User: A phenylalanine on one helix stands out at this site on an HTH luxR-type domain-containing protein from Actinomycetes. The binder facing it is a nanobody, numbered sequentially rather than by an antibody scheme.

Target: MTESTANGLPEEQRCVLVLMARYDDHVIARRLGISVTTVRRRIKAVYALLGVDNRFAAGVAVAKRGWL

Starting nanobody: QVQLVESGGGSVQAGGSLRLSCVASGDTFNIRLSGWFRQAPGKEREGVAALIVSSGLAYYADSVKGRFTVSLDNAKNTVYLQMNSLKPEDTALYYCAAYVPPKGSPIRYDLIKYWGQGTQVTVSA

Folding the sequences together gives this model.
């Protein structure tokens, strides 16, 4: 995983954002060693921070900010 | 200026596959995001896939996740959309988009969006 750009995300939310590109919630939970419920809560927090409500829009918002 | 030309659309039966191509030309050096959108008759245009060029990370609409894959061939300035397990609901005009920072500006939030003219995908039951 890269840390190529500065951003304002807490590290746990940054990790989830990167994994959301490749994996569904269950796989993310397994890789992070946390519950699916926790994954979904962290995804919601990422969406709230970015002002979006879906993964496609999150990608666009990340690109606009130069994150990742 | 960036010009985008889509190709690869067509008619296919449900369960089939198609691969769309989007060739970029012009000032393509600073494309930050390449993506695909679609618009079905009588519906709003919706985002399908977004590829962040610097990282190679891709983000998808929930409706296509697991079925569609976006990829980039930098040598050819071409973005692909591989569409598998197609459903009638995927019928739409598919547009390529590129997001580019303004010339001479380092400002992160001001991306210019360029569109192609679209390629039709029709999926029959």
């Amino acid at each position: 995983m890269t840390e190529s750009t500065a951003n304002g995300l807490p590290e746990e939310q940054r990790c989830v954002l990167v994994l959301m590109a490749r994996y569904d919630d269950h796989v993310i939970a397994r890789r992070l060693g946390i519950s699916v419920t926790t994954v979904r809560r962290r995804i919601k927090a990422v969406y709230a921070l970015l002002g979006v409500d879906n993964r496609f829009a999150a990608g666009v918002a990340v690109a606009k900010r130069g994150w990742l | 200026q960036v010009q985008l030309v889509e190709s690869g659309g067509g008619s296919v039966q449900a369960g089939g596959s198609l691969r769309l191509s989007c060739v970029a030309s012009g000032d393509t050096f600073n494309i930050r995001l390449s993506g695909w959108f679609r618009q079905a008759p009588g519906k709003e245009r919706e985002g399908v896939a977004a590829l962040i060029v610097s990282s190679g990370l891709a983000y998808y609409a929930d409706s296509v996740k697991g079925r569609f894959t976006v990829s980039l061939d930098n040598a050819k300035n071409t973005v692909y959309l591989q569409m598998n397990s197609l459903k009638p609901e995927d019928t739409a005009l598919y547009y390529c988009a590129a997001y580019v920072p303004p010339k001479g500006s380092p400002i992160r939030y001001d991306l210019i969006k360029y569109w192609g003219q679209g390629t039709q995908v029709t999926v029959s039951a």

How do they meet?

Reply: All structures and outcomes here are computed, not measured. Target Phe56 meets binder Phe37 and Ala50. CDR2 reaches from target Leu17 and Ala21 to the terminal Leu68, while CDR1 and CDR3 cover target Val60, Ala63 and Lys64. Each round changes the incumbent, the best binder so far.

User: Y99M: good idea or bad idea for binding?

Reply: Good idea; predicted affinity rises. In CDR3, methionine keeps tyrosine's contact with target Val60, and binder Arg32 gains a hydrogen bond to the target's Lys64 backbone. The flexible side chain may let the loops settle closer. This becomes the incumbent.

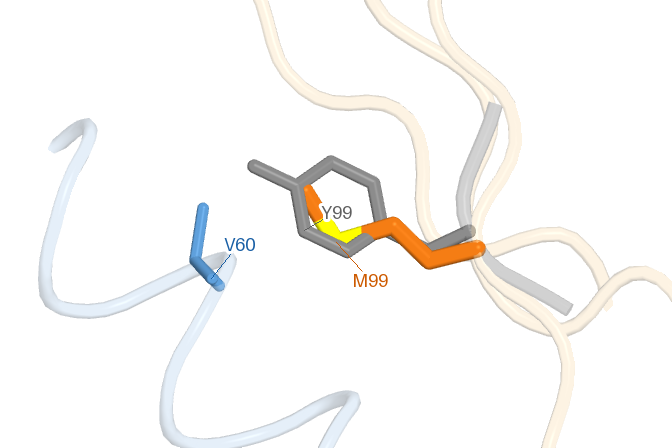
Y99M beside target Val60, with the old side chain gray, the new one orange and target residues blue. The close-ups each come from a single predicted structure, whose polar contacts are dashed; some don't hold up in repeat predictions, and the text doesn't count them.

User: Up, down, or flat: binding after A50W?

Reply: Far down, by prediction. Ala50 in CDR2 sits against target Phe56, and tryptophan yields no reliable complex, probably for lack of room. The incumbent stays.

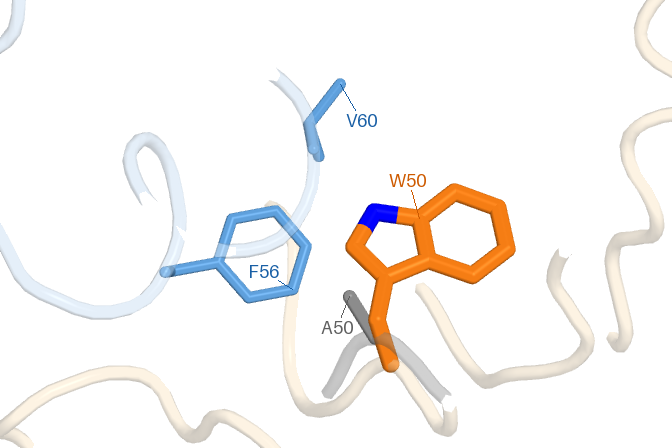
A50W with target Phe56 and Val60.

User: Predict which way R32L, S54K, S55D and L57F together shift affinity.

Reply: Downward, likely steeply, with no credible docking. In the incumbent, Arg32 and Ser54 hydrogen-bond to target backbone, Ser55 grazes target Leu68, and Leu57 covers target Val18, Ala21 and Leu68. No single change can be blamed, and none is kept.

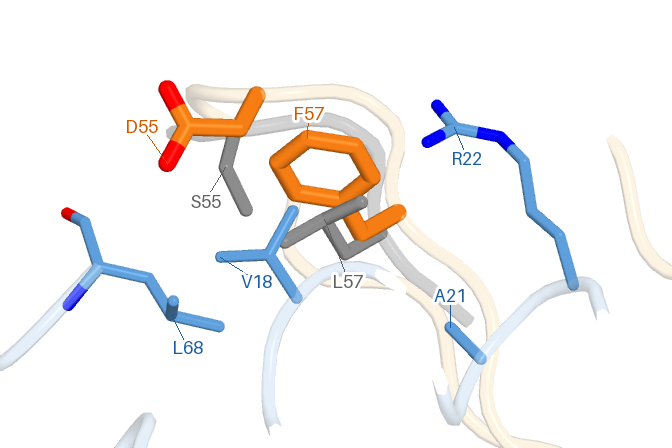
L57F and S55D with target Val18, Ala21, Arg22 and Leu68.

User: R32Q, S54G, Y59F and Y109R: good idea or bad?

Reply: Bad; predicted binding collapses and the pose is uncertain. The set removes the side chains through which binder Arg32, Ser54 and Tyr59 bond to target backbone, and replaces Tyr109 beside target Arg65 with a like charge. Any could matter; all are dropped.

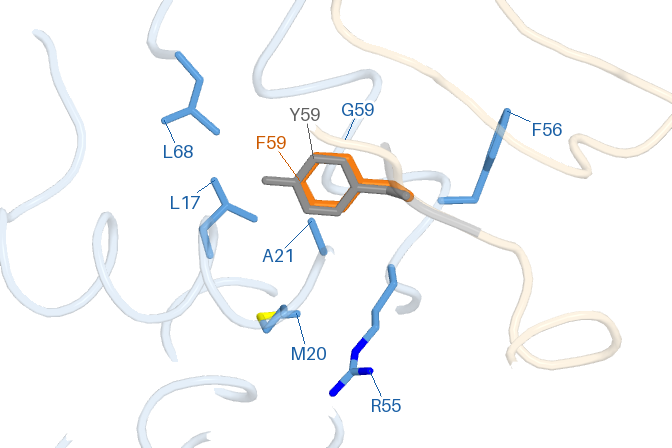
Y59F with target Leu17, Met20, Ala21, Arg55, Phe56, Gly59 and Leu68.

User: Up, down, or flat after I52M?

Reply: Sharply down in the prediction. Ile52 in CDR2 nestles against target Val62 and Leu68, whereas methionine gives no dependable pose. Both are hydrophobic, so the compact, branched shape seems to matter. Ile52 stays.

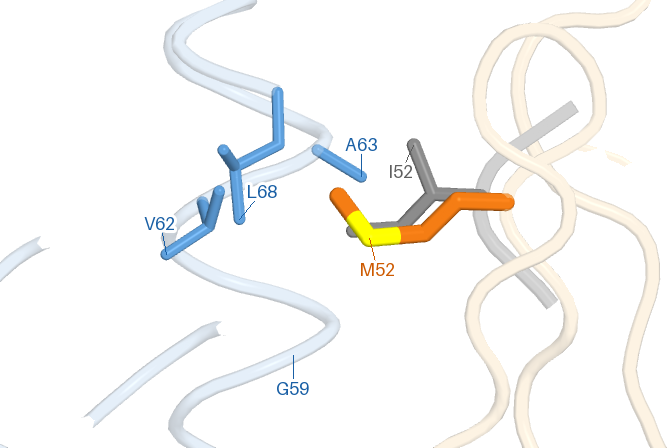
I52M with target Gly59, Val62, Ala63 and Leu68.

User: Which way does L57E shift affinity?

Reply: Downward, likely by a lot. Leu57 in CDR2 covers target Val18, Ala21 and Leu68; with glutamate, no convincing complex forms. Burying a charge on that nonpolar patch is presumably costly, so leucine remains.

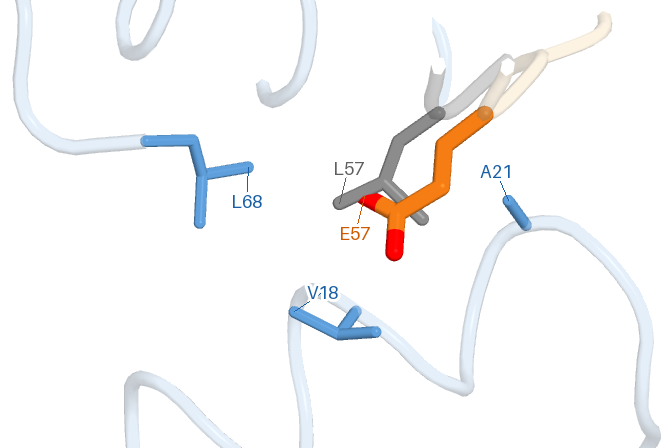
L57E with target Val18, Ala21 and Leu68.

User: Is Y59N a good idea?

Reply: No; modelled binding drops heavily. Tyr59 in CDR2 hydrogen-bonds to the target's Leu17 backbone and lies against its Leu17, Met20, Ala21 and Gly59. Asparagine, which leaves the docking unresolved, is probably too short for either job. It is discarded.

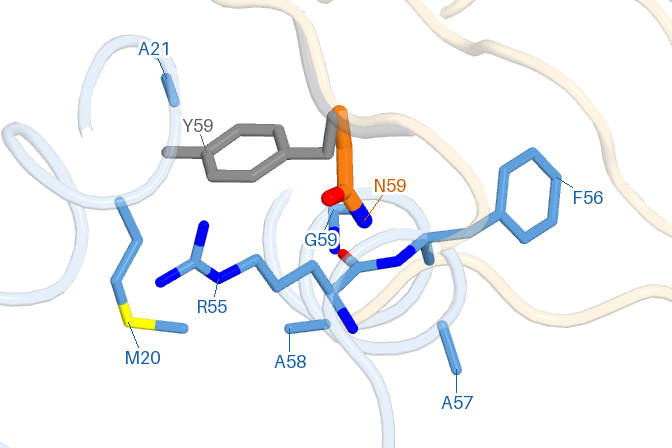
Y59N, laid onto the earlier pose, with target Met20, Ala21 and Arg55 through Gly59.

User: Up, down, or flat for Y109D?

Reply: About flat, as computed. Tyr109 in CDR3 rests on target Arg65, while aspartate only brushes target Lys64. An acid might suit these basic neighbors, but no salt bridge appears. The incumbent holds.

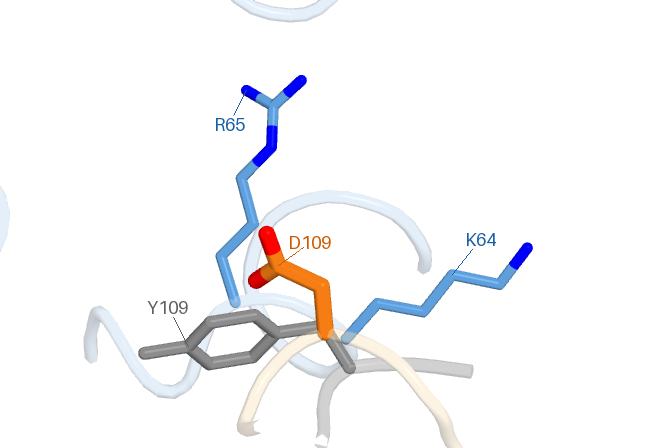
Y109D with target Lys64 and Arg65.

User: Predict the direction for Y59I.

Reply: Downward; affinity likely plunges, and no pose is trustworthy. Isoleucine is hydrophobic but lacks tyrosine's reach and its hydroxyl for the target's Leu17 backbone. As with asparagine, the inference is that ring and hydroxyl suit this spot, so Tyr59 stays.

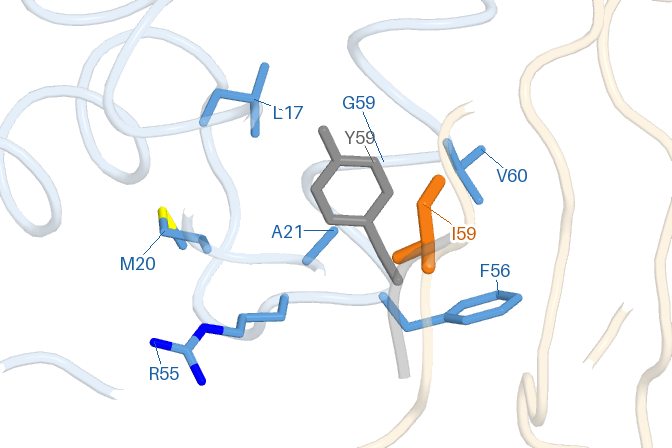
Y59I with target Leu17, Met20, Ala21, Arg55, Phe56, Gly59 and Val60.

User: R32L, A50G, S55F and L111Q: good or bad?

Reply: Bad; expected binding falls a long way, without a settled complex. The set disturbs Arg32's backbone bonds, Ala50's contact with target Phe56, Ser55 beside target Leu68, and Leu111 against target Lys64. Their effects can't be separated, and none is carried forward.

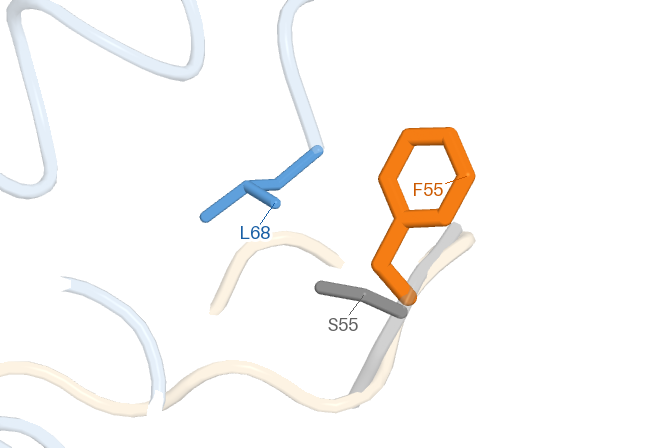
S55F, laid onto the earlier pose, with target Leu68.

User: Up, down, or flat with L33N?

Reply: Far down, as predicted here. Leu33 in CDR1 leans on target Val60 and Ala63, and the asparagine variant finds no secure placement. A polar amide probably makes a poor partner for those methyl groups. Leucine is retained.

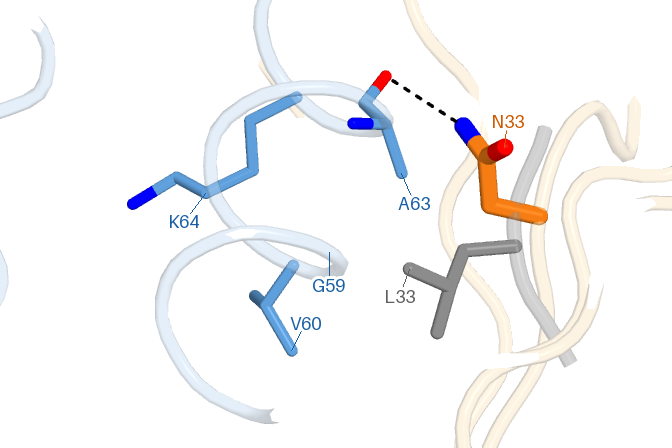
L33N with target Gly59, Val60, Ala63 and Lys64.

User: Which direction for Y109W?

Reply: Neither; affinity is likely about unchanged. Tryptophan lies against target Lys64 where tyrosine meets target Arg65. Since aspartate is tolerated too, this position appears undemanding. The incumbent stands.

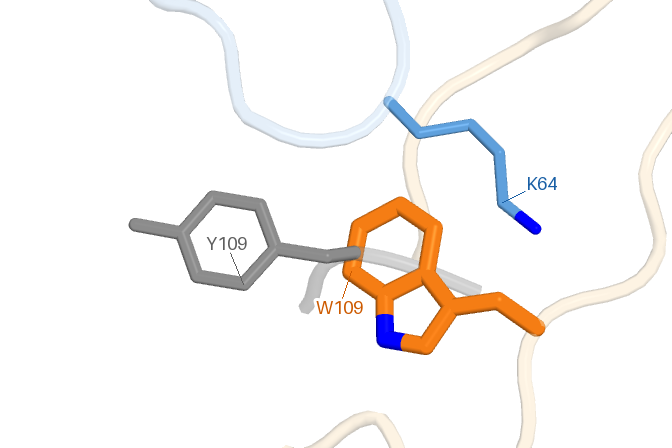
Y109W with target Lys64, the old binder laid onto the new pose.

User: F29S: good idea or bad?

Reply: Good; predicted affinity rises. Neither phenylalanine nor serine at this CDR1 position touches the target consistently, so the contacts don't explain the gain. The variant becomes the incumbent.

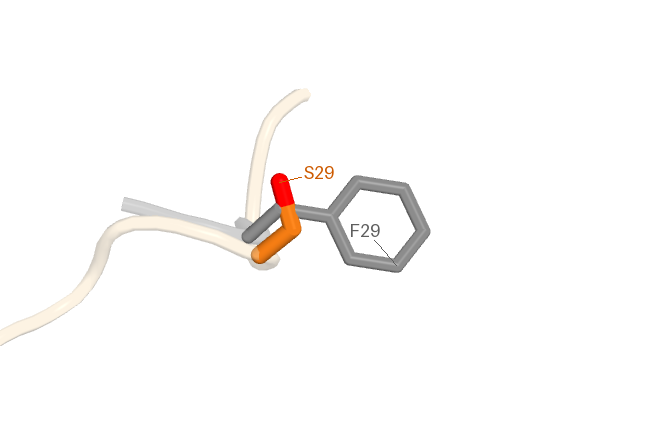
F29S, with no target residue close enough to draw.

User: Up, down, or flat after R108K?

Reply: Essentially flat in the prediction. Arginine and lysine in CDR3 both just skim target Lys64 and carry the same charge. The incumbent keeps arginine.

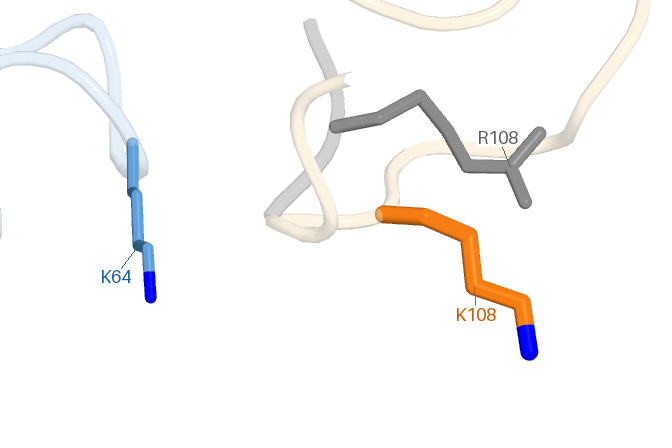
R108K with target Lys64.

User: Predict how S54G shifts affinity.

Reply: Downward; affinity likely drops. Ser54 in CDR2 hydrogen-bonds to the target's Leu68 backbone, while glycine makes no lasting contact, and binder Tyr109 also leaves target Arg65. The hydroxyl seems to help tether the target's tail, and it stays.

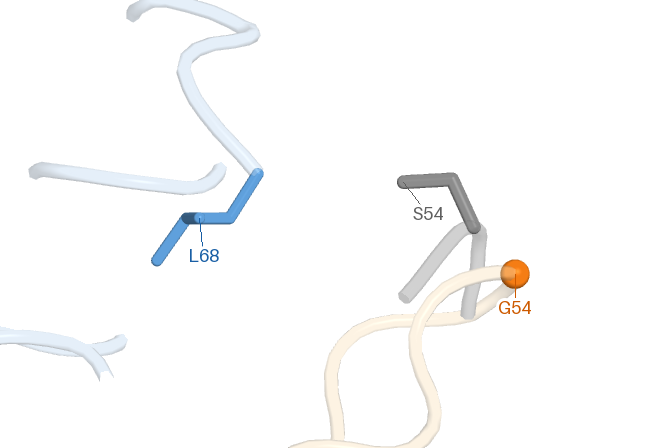
S54G with target Leu68.

User: A58V, P101R, R108K and I112P: good idea or bad?

Reply: Good idea; modelled binding improves. Binder position 58 still only grazes target Ala21, as 108 does target Lys64, and positions 101 and 112 make no steady contact before or after.

The differences lie elsewhere. Binder Asp110 gains a salt bridge to target Lys64, Ile107 settles against that lysine, and Tyr59 reaches target Arg55. Meanwhile binder Tyr109 and Leu111 let go of target Arg65 and Lys64. Moving prolines may reshape CDR3, but no single change earns the credit, and R108K alone is neutral. All four enter the incumbent.

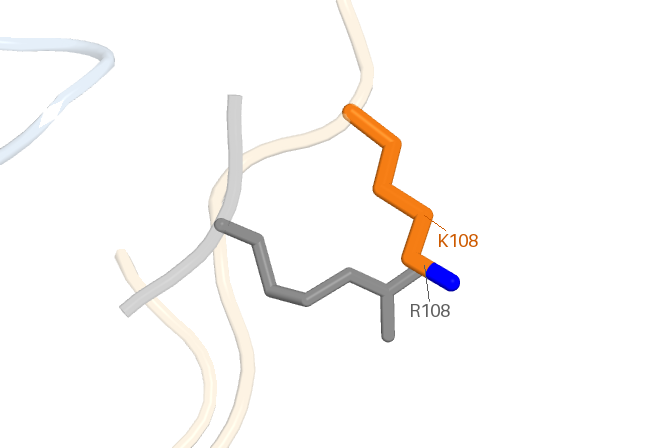
R108K, the old binder laid onto the new pose, with no target residue close enough to draw.

User: Up, down, or flat for R32Y, S55W, L57V and M99E?

Reply: Steeply down, by prediction, with no believable pose. Arg32's backbone bonds are at stake, along with Ser55's contact with target Leu68 and Leu57's with target Val18 and Ala21. Glutamate also replaces the methionine against nonpolar target Val60. The cause is unresolved, and the incumbent stays.

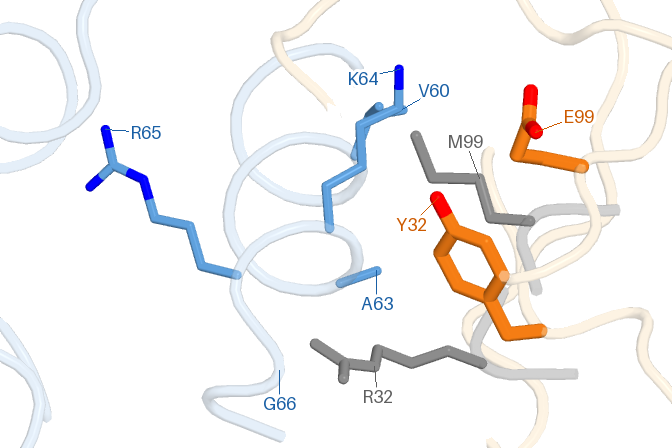
R32Y and M99E with target Val60 and Ala63 through Gly66.

User: Which way does R32E move affinity?

Reply: Downward; it likely drops. Arg32 in CDR1 hydrogen-bonds to the backbone of target Ala63 and Lys64 and touches target Ala63 and Gly66; glutamate keeps only the Ala63 touch. Binder Arg101 takes over the bonds, while Tyr59 loses target Arg55. Carbonyls near a helix's end plausibly prefer a positive donor to an acid. Arg32 is kept.

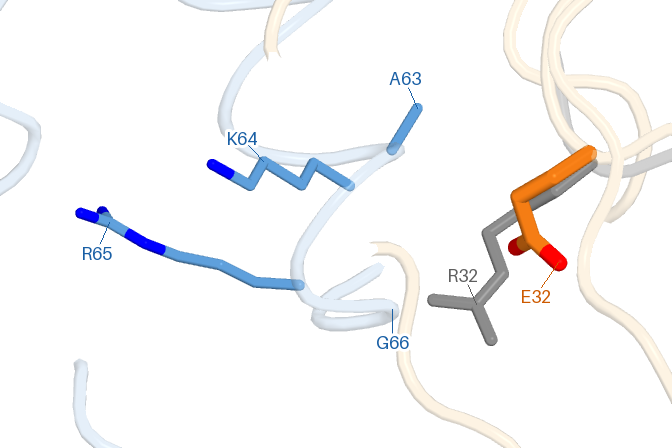
R32E with target Ala63, Lys64, Arg65 and Gly66.

User: S55Y: good idea or bad?

Reply: Bad idea; predicted binding falls sharply. Tyrosine keeps serine's contact with target Leu68 and adds a hydrogen bond to target Arg14, but binder Ser54 loses its bond to the Leu68 backbone. The ring may displace the tail, though that lost bond may not explain everything, since S54G costs less. Ser55 stays.

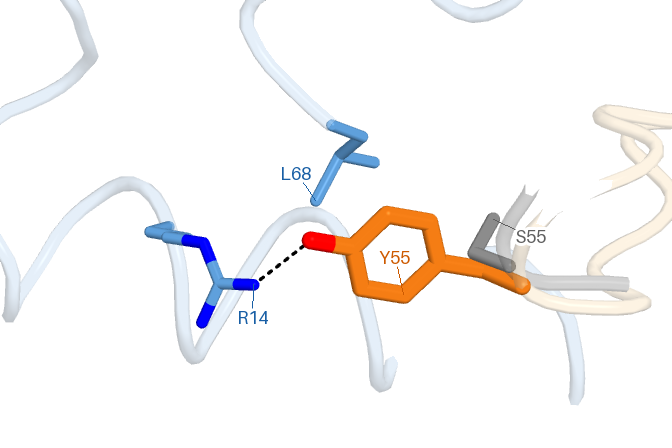
S55Y with target Arg14 and Leu68.

User: Which design comes out best overall?

Reply: The one carrying F29S, A58V, Y99M, P101R, R108K and I112P. Its predicted binding is far better than the starting design's, and its interface is modelled with confidence.

Final nanobody: QVQLVESGGGSVQAGGSLRLSCVASGDTSNIRLSGWFRQAPGKEREGVAALIVSSGLVYYADSVKGRFTVSLDNAKNTVYLQMNSLKPEDTALYYCAAMVRPKGSPIKYDLPKYWGQGTQVTVSA

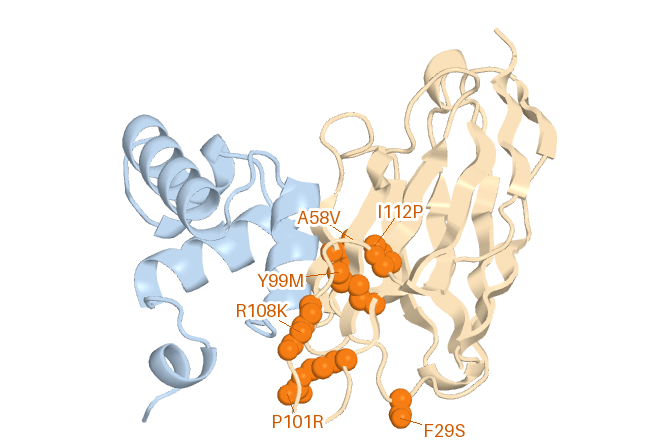
The final complex, target pale blue and binder pale orange, with side chains that differ from the start as orange spheres.

User: What does this target want from a binder?

Reply: The predictions favor a closely fitted nonpolar core: small Ala50 beside Phe37 at target Phe56, branched Ile52 at target Val62 and Leu68, Leu57 at target Val18 and Ala21, and Leu33 and Met99 around target Val60.

They also favor hydrogen bonds to target backbone, from binder Tyr59 to Leu17, Ser54 to Leu68, and Arg32 to Ala63 and Lys64. Binder Asp110 pairs with target Lys64 in the best design, though its contribution is not isolated. Position 109 is tolerant, and changes away from direct contact can help.

The predictions disfavor bulk at binder positions 50 and 55, methionine at 52, polar or charged replacements at 33 and 57, an acid at 32, and giving up Ser54 or Tyr59.